# Substitutions in a nanobody against a DUF465 domain-containing protein

The target was a DUF465 domain-containing protein from Nitrospirota.

Target sequence: MLTDSMIADRLRLSSYEFRTLEESHRQLDMELLDLQKRHVLTLVEDQSKKQLQKKKLAAKDKMAELIHAYRNQEQQAAIH

Starting nanobody, numbered sequentially rather than by an antibody scheme: EVQLVESGGGLVQPGGSLRLSCAASGFIFSIYIMGWFRQAPGQEREFVAAINTSGGVADYSDSAEGRFTISRDNAKNTVYLQMNSLKPEDTGVYFCARITFRSGGDRYYVWGQGTQVTVSS

Structure prediction before any mutation:
Amino acid sequence: MLTDSMIADRLRLSSYEFRTLEESHRQLDMELLDLQKRHVLTLVEDQSKKQLQKKKLAAKDKMAELIHAYRNQEQQAAIH
Amino acid sequence: EVQLVESGGGLVQPGGSLRLSCAASGFIFSIYIMGWFRQAPGQEREFVAAINTSGGVADYSDSAEGRFTISRDNAKNTVYLQMNSLKPEDTGVYFCARITFRSGGDRYYVWGQGTQVTVSS
């Protein structure tokens, strides 16, 4: 039985899309780390923070979709 | 390596217009706030404009408000400054900046080399 972590390892080796999403998520996480420590943000900074948070969540959700699709594909292959 | 290369400066008469461009490379452009600053001889570098990551929200200095427009094209990795109704006091070197934050939330800038704008009759 493949865990999500094991599937992610396989996708990291075989999927450009997954690697790109993972790198984007890591870079977004790093940029948000220091921005979120500020108590007062300008309008531009606050809007950018919200946009980066949204992009980070979307990348995470897309990676989860790819993991789910891989698992379904493996289960179908194992039945046949 | 991060690089910012400004262009579009020049000599114009008062009331004239210029459009500055800044070509960015070496980083994921679409996730950074971008801005324009300027520096007159003997003065400190001063804020002109900043634009959020998508380009939908901008902020301006008092002197730029109503005359200058910052914009960006994330597909071309480029930020622009449209300068209208130019005045002699707008003379200076204009710098493109990538604006991030460091530990503790202090702003951190990566600068381009600058482009000269001279407004003279």

All structures and outcomes below are a model's predictions, plausible but untested by experiment.

## CDR3 and the target's R38 and E45

The first candidate, R107S, scored below the starting nanobody, which remained the template. In the binder's CDR3, R107 had formed a salt bridge with target E45 despite lying near the like-charged target R38. With serine, no reliable pose emerged, suggesting that the salt bridge outweighed the repulsion.

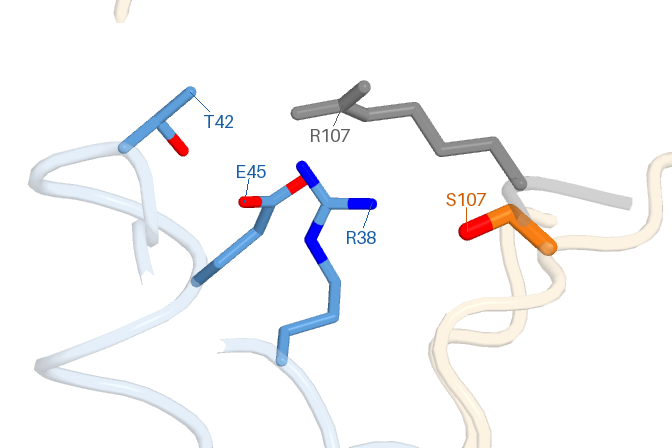
R107S overlaid on the template's pose, with the old side chain in gray, the new one in orange and target R38, T42 and E45 in blue. In every panel, a dashed line is a polar contact in that particular model; the text follows the consensus of the predictions, so the two can differ.

F101L lowered predicted affinity. The binder's F101 had rested against target D34, L35, R38 and E45, whereas the leucine candidate could not be placed with confidence. The smaller side chain probably covered this broad patch less well than a ring.

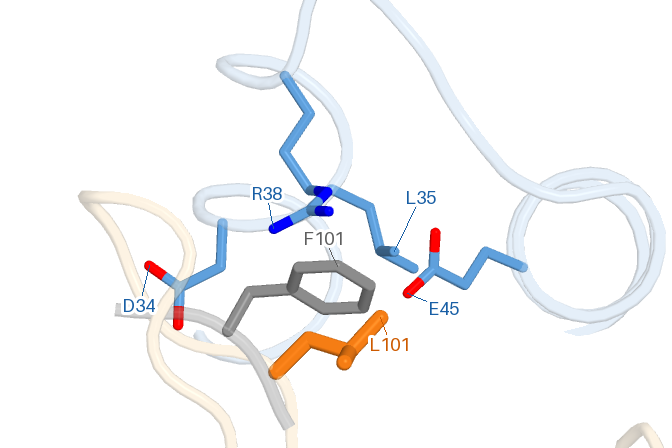
F101L beside target D34, L35, R38 and E45.

Y32L/R107V also scored below the template. It removed the groups behind a CDR1 hydrogen bond to target E31 and the salt bridge to target E45, and its placement was uncertain. Either nonpolar replacement could have suited these acidic partners poorly.

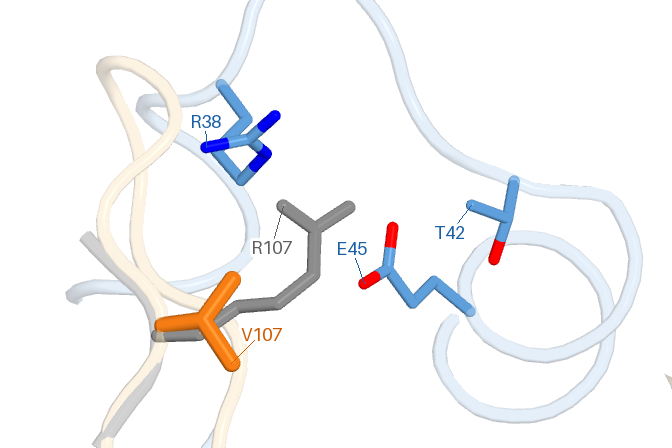
R107V overlaid on the template's pose, near target R38, T42 and E45.

## CDR2 and the flanking loops

S54D/S103G scored above the template and replaced it. In CDR2, D54 kept serine's backbone and side-chain hydrogen bonds to target Q51 and added packing against it. In CDR3, G103 still grazed target D34 but lost a faint contact with target K37. A closer fit of aspartate against the glutamine may explain the gain, although neither substitution was tested alone.

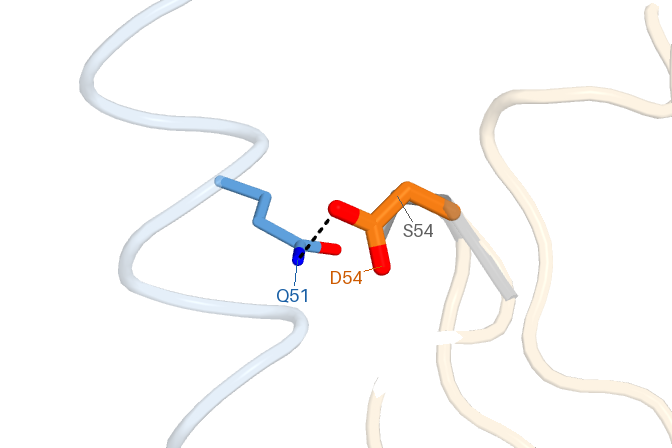
S54D beside target Q51.

With Y32H/D59Y, predicted affinity was far lower. The binder's Y32 had packed against target E31 and hydrogen-bonded to it, while D59 had only brushed target V44. The candidate had no dependable pose, which could reflect the shorter reach of histidine, the bulky neutral ring at position 59, or both.

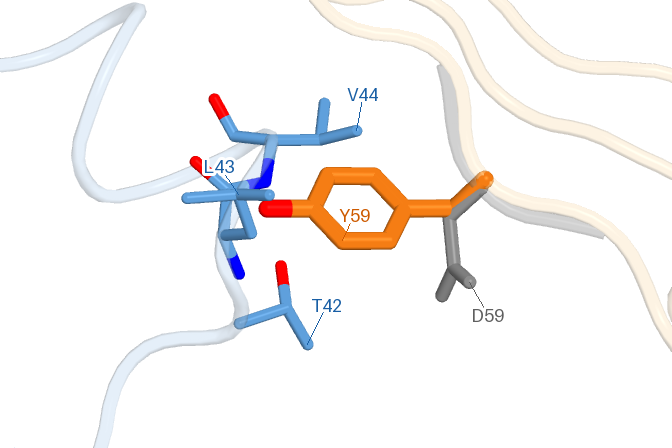
D59Y overlaid on the template's pose, near target T42, L43 and V44.

D106E scored level with the template and was not adopted. Both acids made only marginal contact with target R38, so the extra length apparently added little.

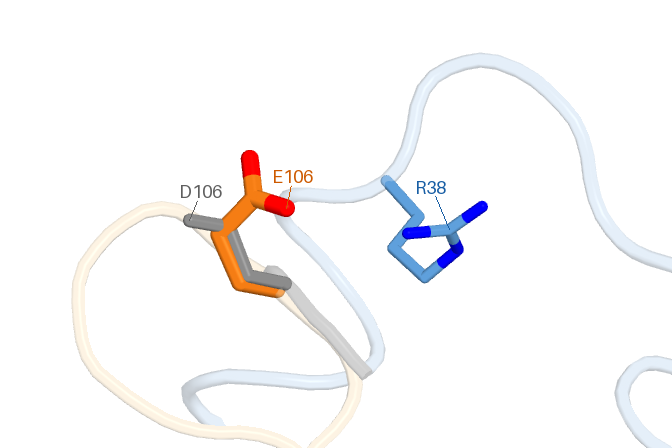
D106E beside target R38.

T100E/D106N fell far below the template. The binder's T100 had hydrogen-bonded to target E31, and glutamate would put a negative charge beside that acid, while N106 removed one near target R38. Either change could have spoiled the charge match, but no trustworthy pose was available to distinguish them.

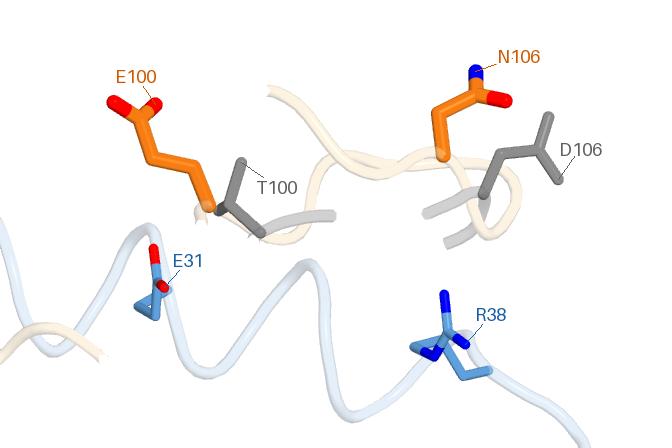
T100E/D106N with target E31 and R38.

Predicted affinity dropped sharply with D54N/F101W, and the binding mode was unresolved. Asparagine could in principle still hydrogen-bond to target Q51, whereas tryptophan may have been too large for the site between target L35 and E45. The pairing left the cause open.

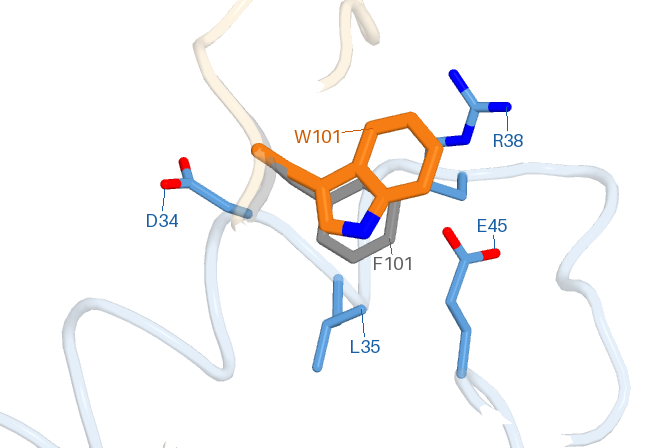
F101W among target D34, L35, R38 and E45.

D54S/Y109D scored far below the template and gave no convincing pose. Position 54 reverted to the serine that had hydrogen-bonded to target Q51 without packing against it. The binder's Y109 had no consistent target contact, so any harm from replacing it was presumably indirect, perhaps through the shape of CDR3.

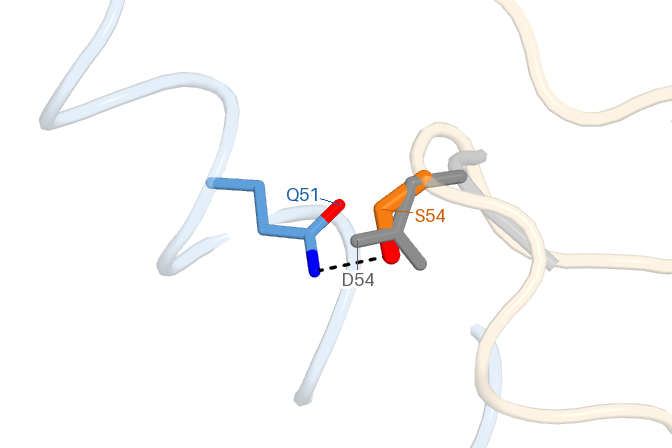
D54S beside target Q51.

## Around the target's V44

For I33L/D59E, predicted affinity was lower. L33 retained the packing against target V44, E45 and S48, E59 now packed against V44, and the binder's T53 gained a backbone hydrogen bond to target Q51. However, binder I31 lost its packing with target L52, as did binder N52 with target V44. These neighboring losses may have outweighed the gains.

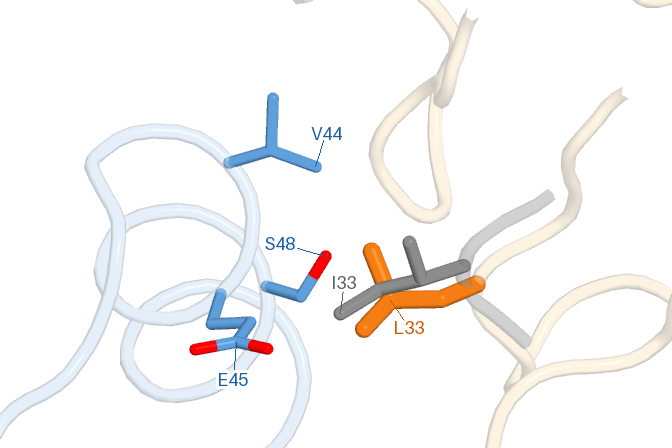
I33L with target V44, E45 and S48.

D59V alone scored far below the template, leaving the nanobody without a well-defined position. The aspartate's slight contact with target V44 did not explain so large an effect. Tyrosine here had also accompanied an uncertain pose, whereas glutamate had not, so the negative charge may have mattered.

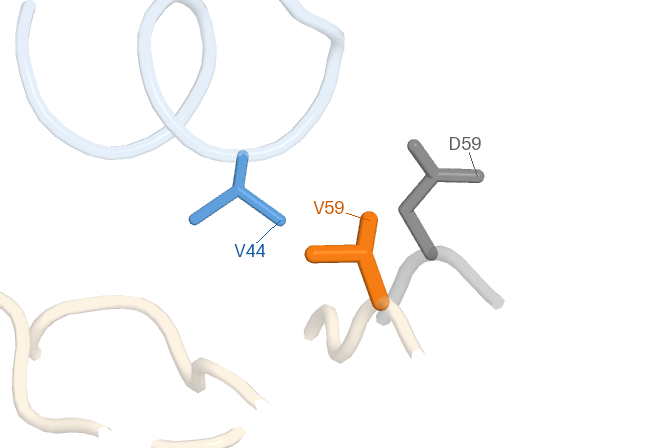
D59V beside target V44.

I51F/G104F gave a much lower predicted affinity and no reliable complex. The binder's I51 and G104 had only skimmed target V44 and K37, respectively, so lost contacts explained little. The added rings may instead have crowded or reshaped CDR2 and CDR3.

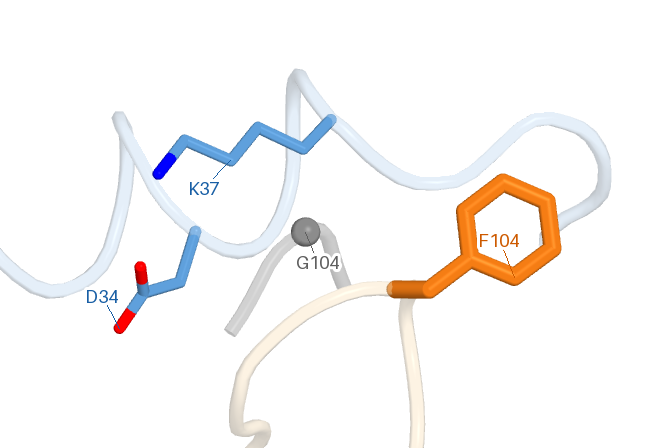
G104F near target D34 and K37.

## CDR1 and CDR3 along the target helices

S30Y/I99V raised predicted affinity and became the template. In CDR1, Y30 packed against target K55 in place of serine's backbone hydrogen bond, while V99 made a faint new contact with target E31. Nearby, binder I31 exchanged packing with target L52 for E31, binder T53 picked up L52, and binder Y32 lost its hydrogen bond to E31. An aromatic ring suits the long hydrocarbon stem of lysine, but either substitution could have driven the gain.

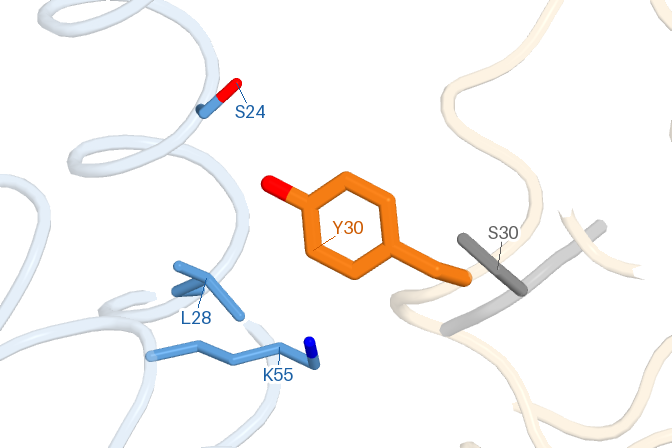
S30Y with target S24, L28 and K55.

F101Y scored above that template and was carried forward. The ring kept its packing against target D34, L35, R38 and E45, and gained a hydrogen bond to E45. Unlike leucine or tryptophan, tyrosine preserved the shape of phenylalanine, and its hydroxyl probably supplied the improvement.

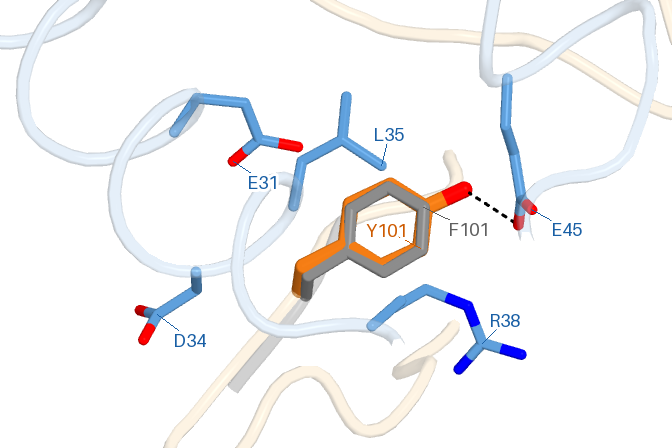
F101Y among target E31, D34, L35, R38 and E45.

D59I/R107Y came out far below the template, with no secure placement. The binder's R107 had packed against target R38 and formed the salt bridge to target E45, which neutral tyrosine could not reproduce. Removing the charge at either binder position had already been unfavorable alone, so both substitutions plausibly contributed.

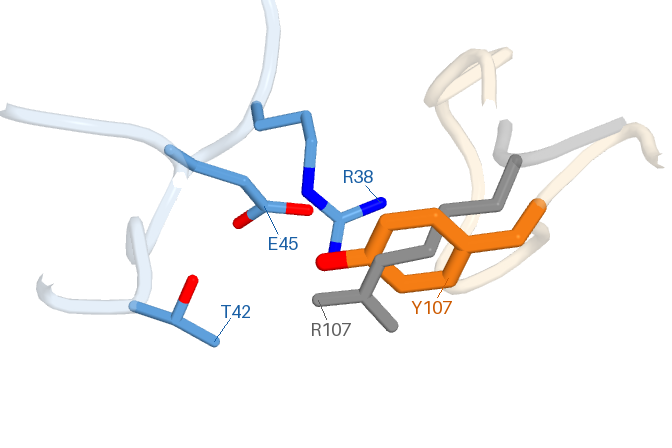
R107Y overlaid on the template's pose, near target R38, T42 and E45.

With I33K/R102N, predicted affinity was far lower and the nanobody adopted a different pose. Where I33 had packed against target V44, E45 and S48, K33 lay near the like-charged target R38. Position 102 traded a glancing contact with target D34 for one with target R26. Placing a charge in a closely packed site may have displaced the binder.

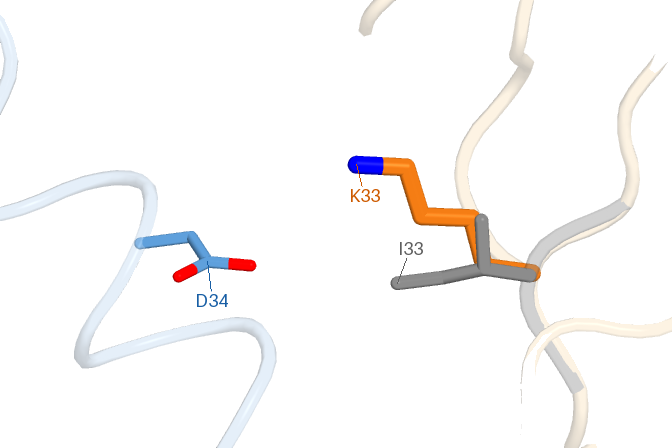
I33K with target D34, the earlier binder overlaid on the new pose.

I33T/I51V likewise scored far below the template. T33 hydrogen-bonded to target S48 but gave up the isoleucine's packing, while V51 remained at the edge of target V44. The binder's N52 gained packing against target Q47 and S48. The new contacts apparently did not make up for the lost hydrophobic bulk, though V51 may have shared the blame.

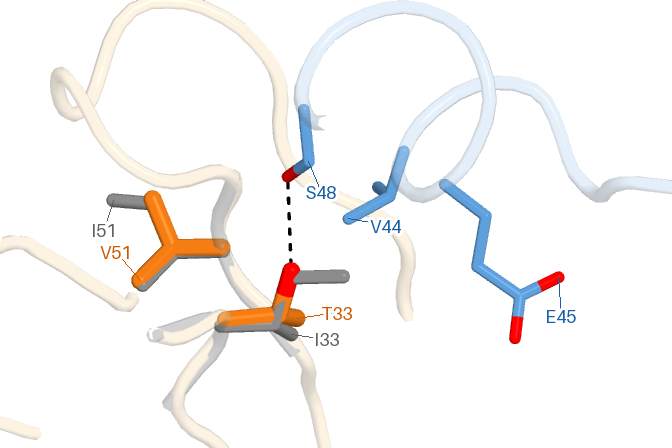
I33T/I51V with target V44, E45 and S48.

Y30S/T100S lowered predicted affinity. S30 made backbone and side-chain hydrogen bonds to target K55 instead of packing against it, and S100 lost the threonine's hydrogen bond to target E31. Binder I31 shifted from target E31 back to L52, and binder T53 lost its packing with L52. The result was consistent with useful roles for Y30 and T100, without separating them.

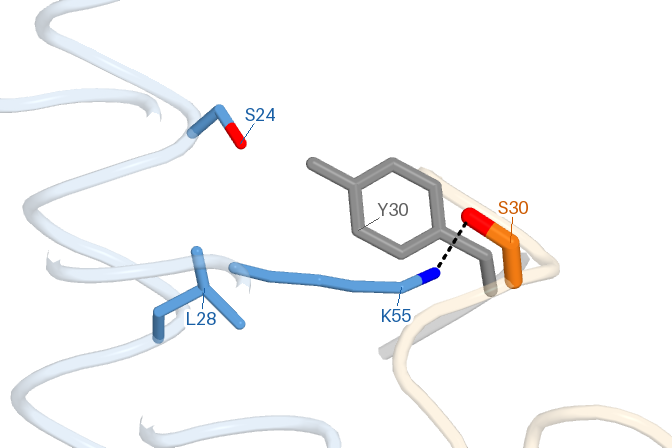
Y30S with target S24, L28 and K55.

## The whole interface

The best design carried S30Y/S54D/I99V/F101Y/S103G. It scored far above the starting nanobody, and its interface was predicted with confidence.

Final sequence: EVQLVESGGGLVQPGGSLRLSCAASGFIFYIYIMGWFRQAPGQEREFVAAINTDGGVADYSDSAEGRFTISRDNAKNTVYLQMNSLKPEDTGVYFCARVTYRGGGDRYYVWGQGTQVTVSS

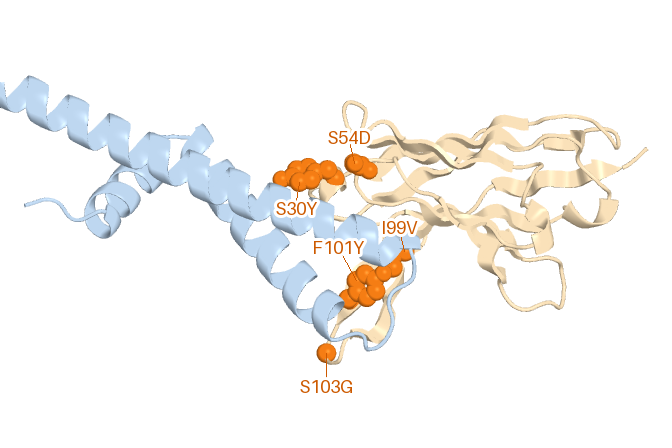
The final complex, with the target in pale blue, the binder in pale orange and the side chains that differ from the start as orange spheres.

In CDR3, the predictions favored tyrosine at position 101, covering target D34, L35, R38 and E45 and hydrogen-bonding to E45. This was the only gain traced to a single substitution. They also favored keeping R107 for its salt bridge to target E45 and, less certainly, T100 for its hydrogen bond to target E31. The binder's G103 and G105 added backbone hydrogen bonds to target K37 and R38.

In CDR1 and CDR2, the favored design placed hydrophobic I33 and V57 around target V44, with I28, I31 and Y32 along the target helix from S24 to E31, and T53 against target S48 and L52. An aromatic Y30 against target K55 and a hydrogen-bonding D54 at target Q51 were also preferred, although each arrived with a second substitution.

The predictions argued against leucine at binder position 101 and against losing the charge of R107 or D59, even though D59 scarcely met the target. On the weaker evidence of paired substitutions, they also disfavored polar or charged residues at 33, an acid at 100 or 109, tryptophan at 101, and bulky rings at 51 or 104.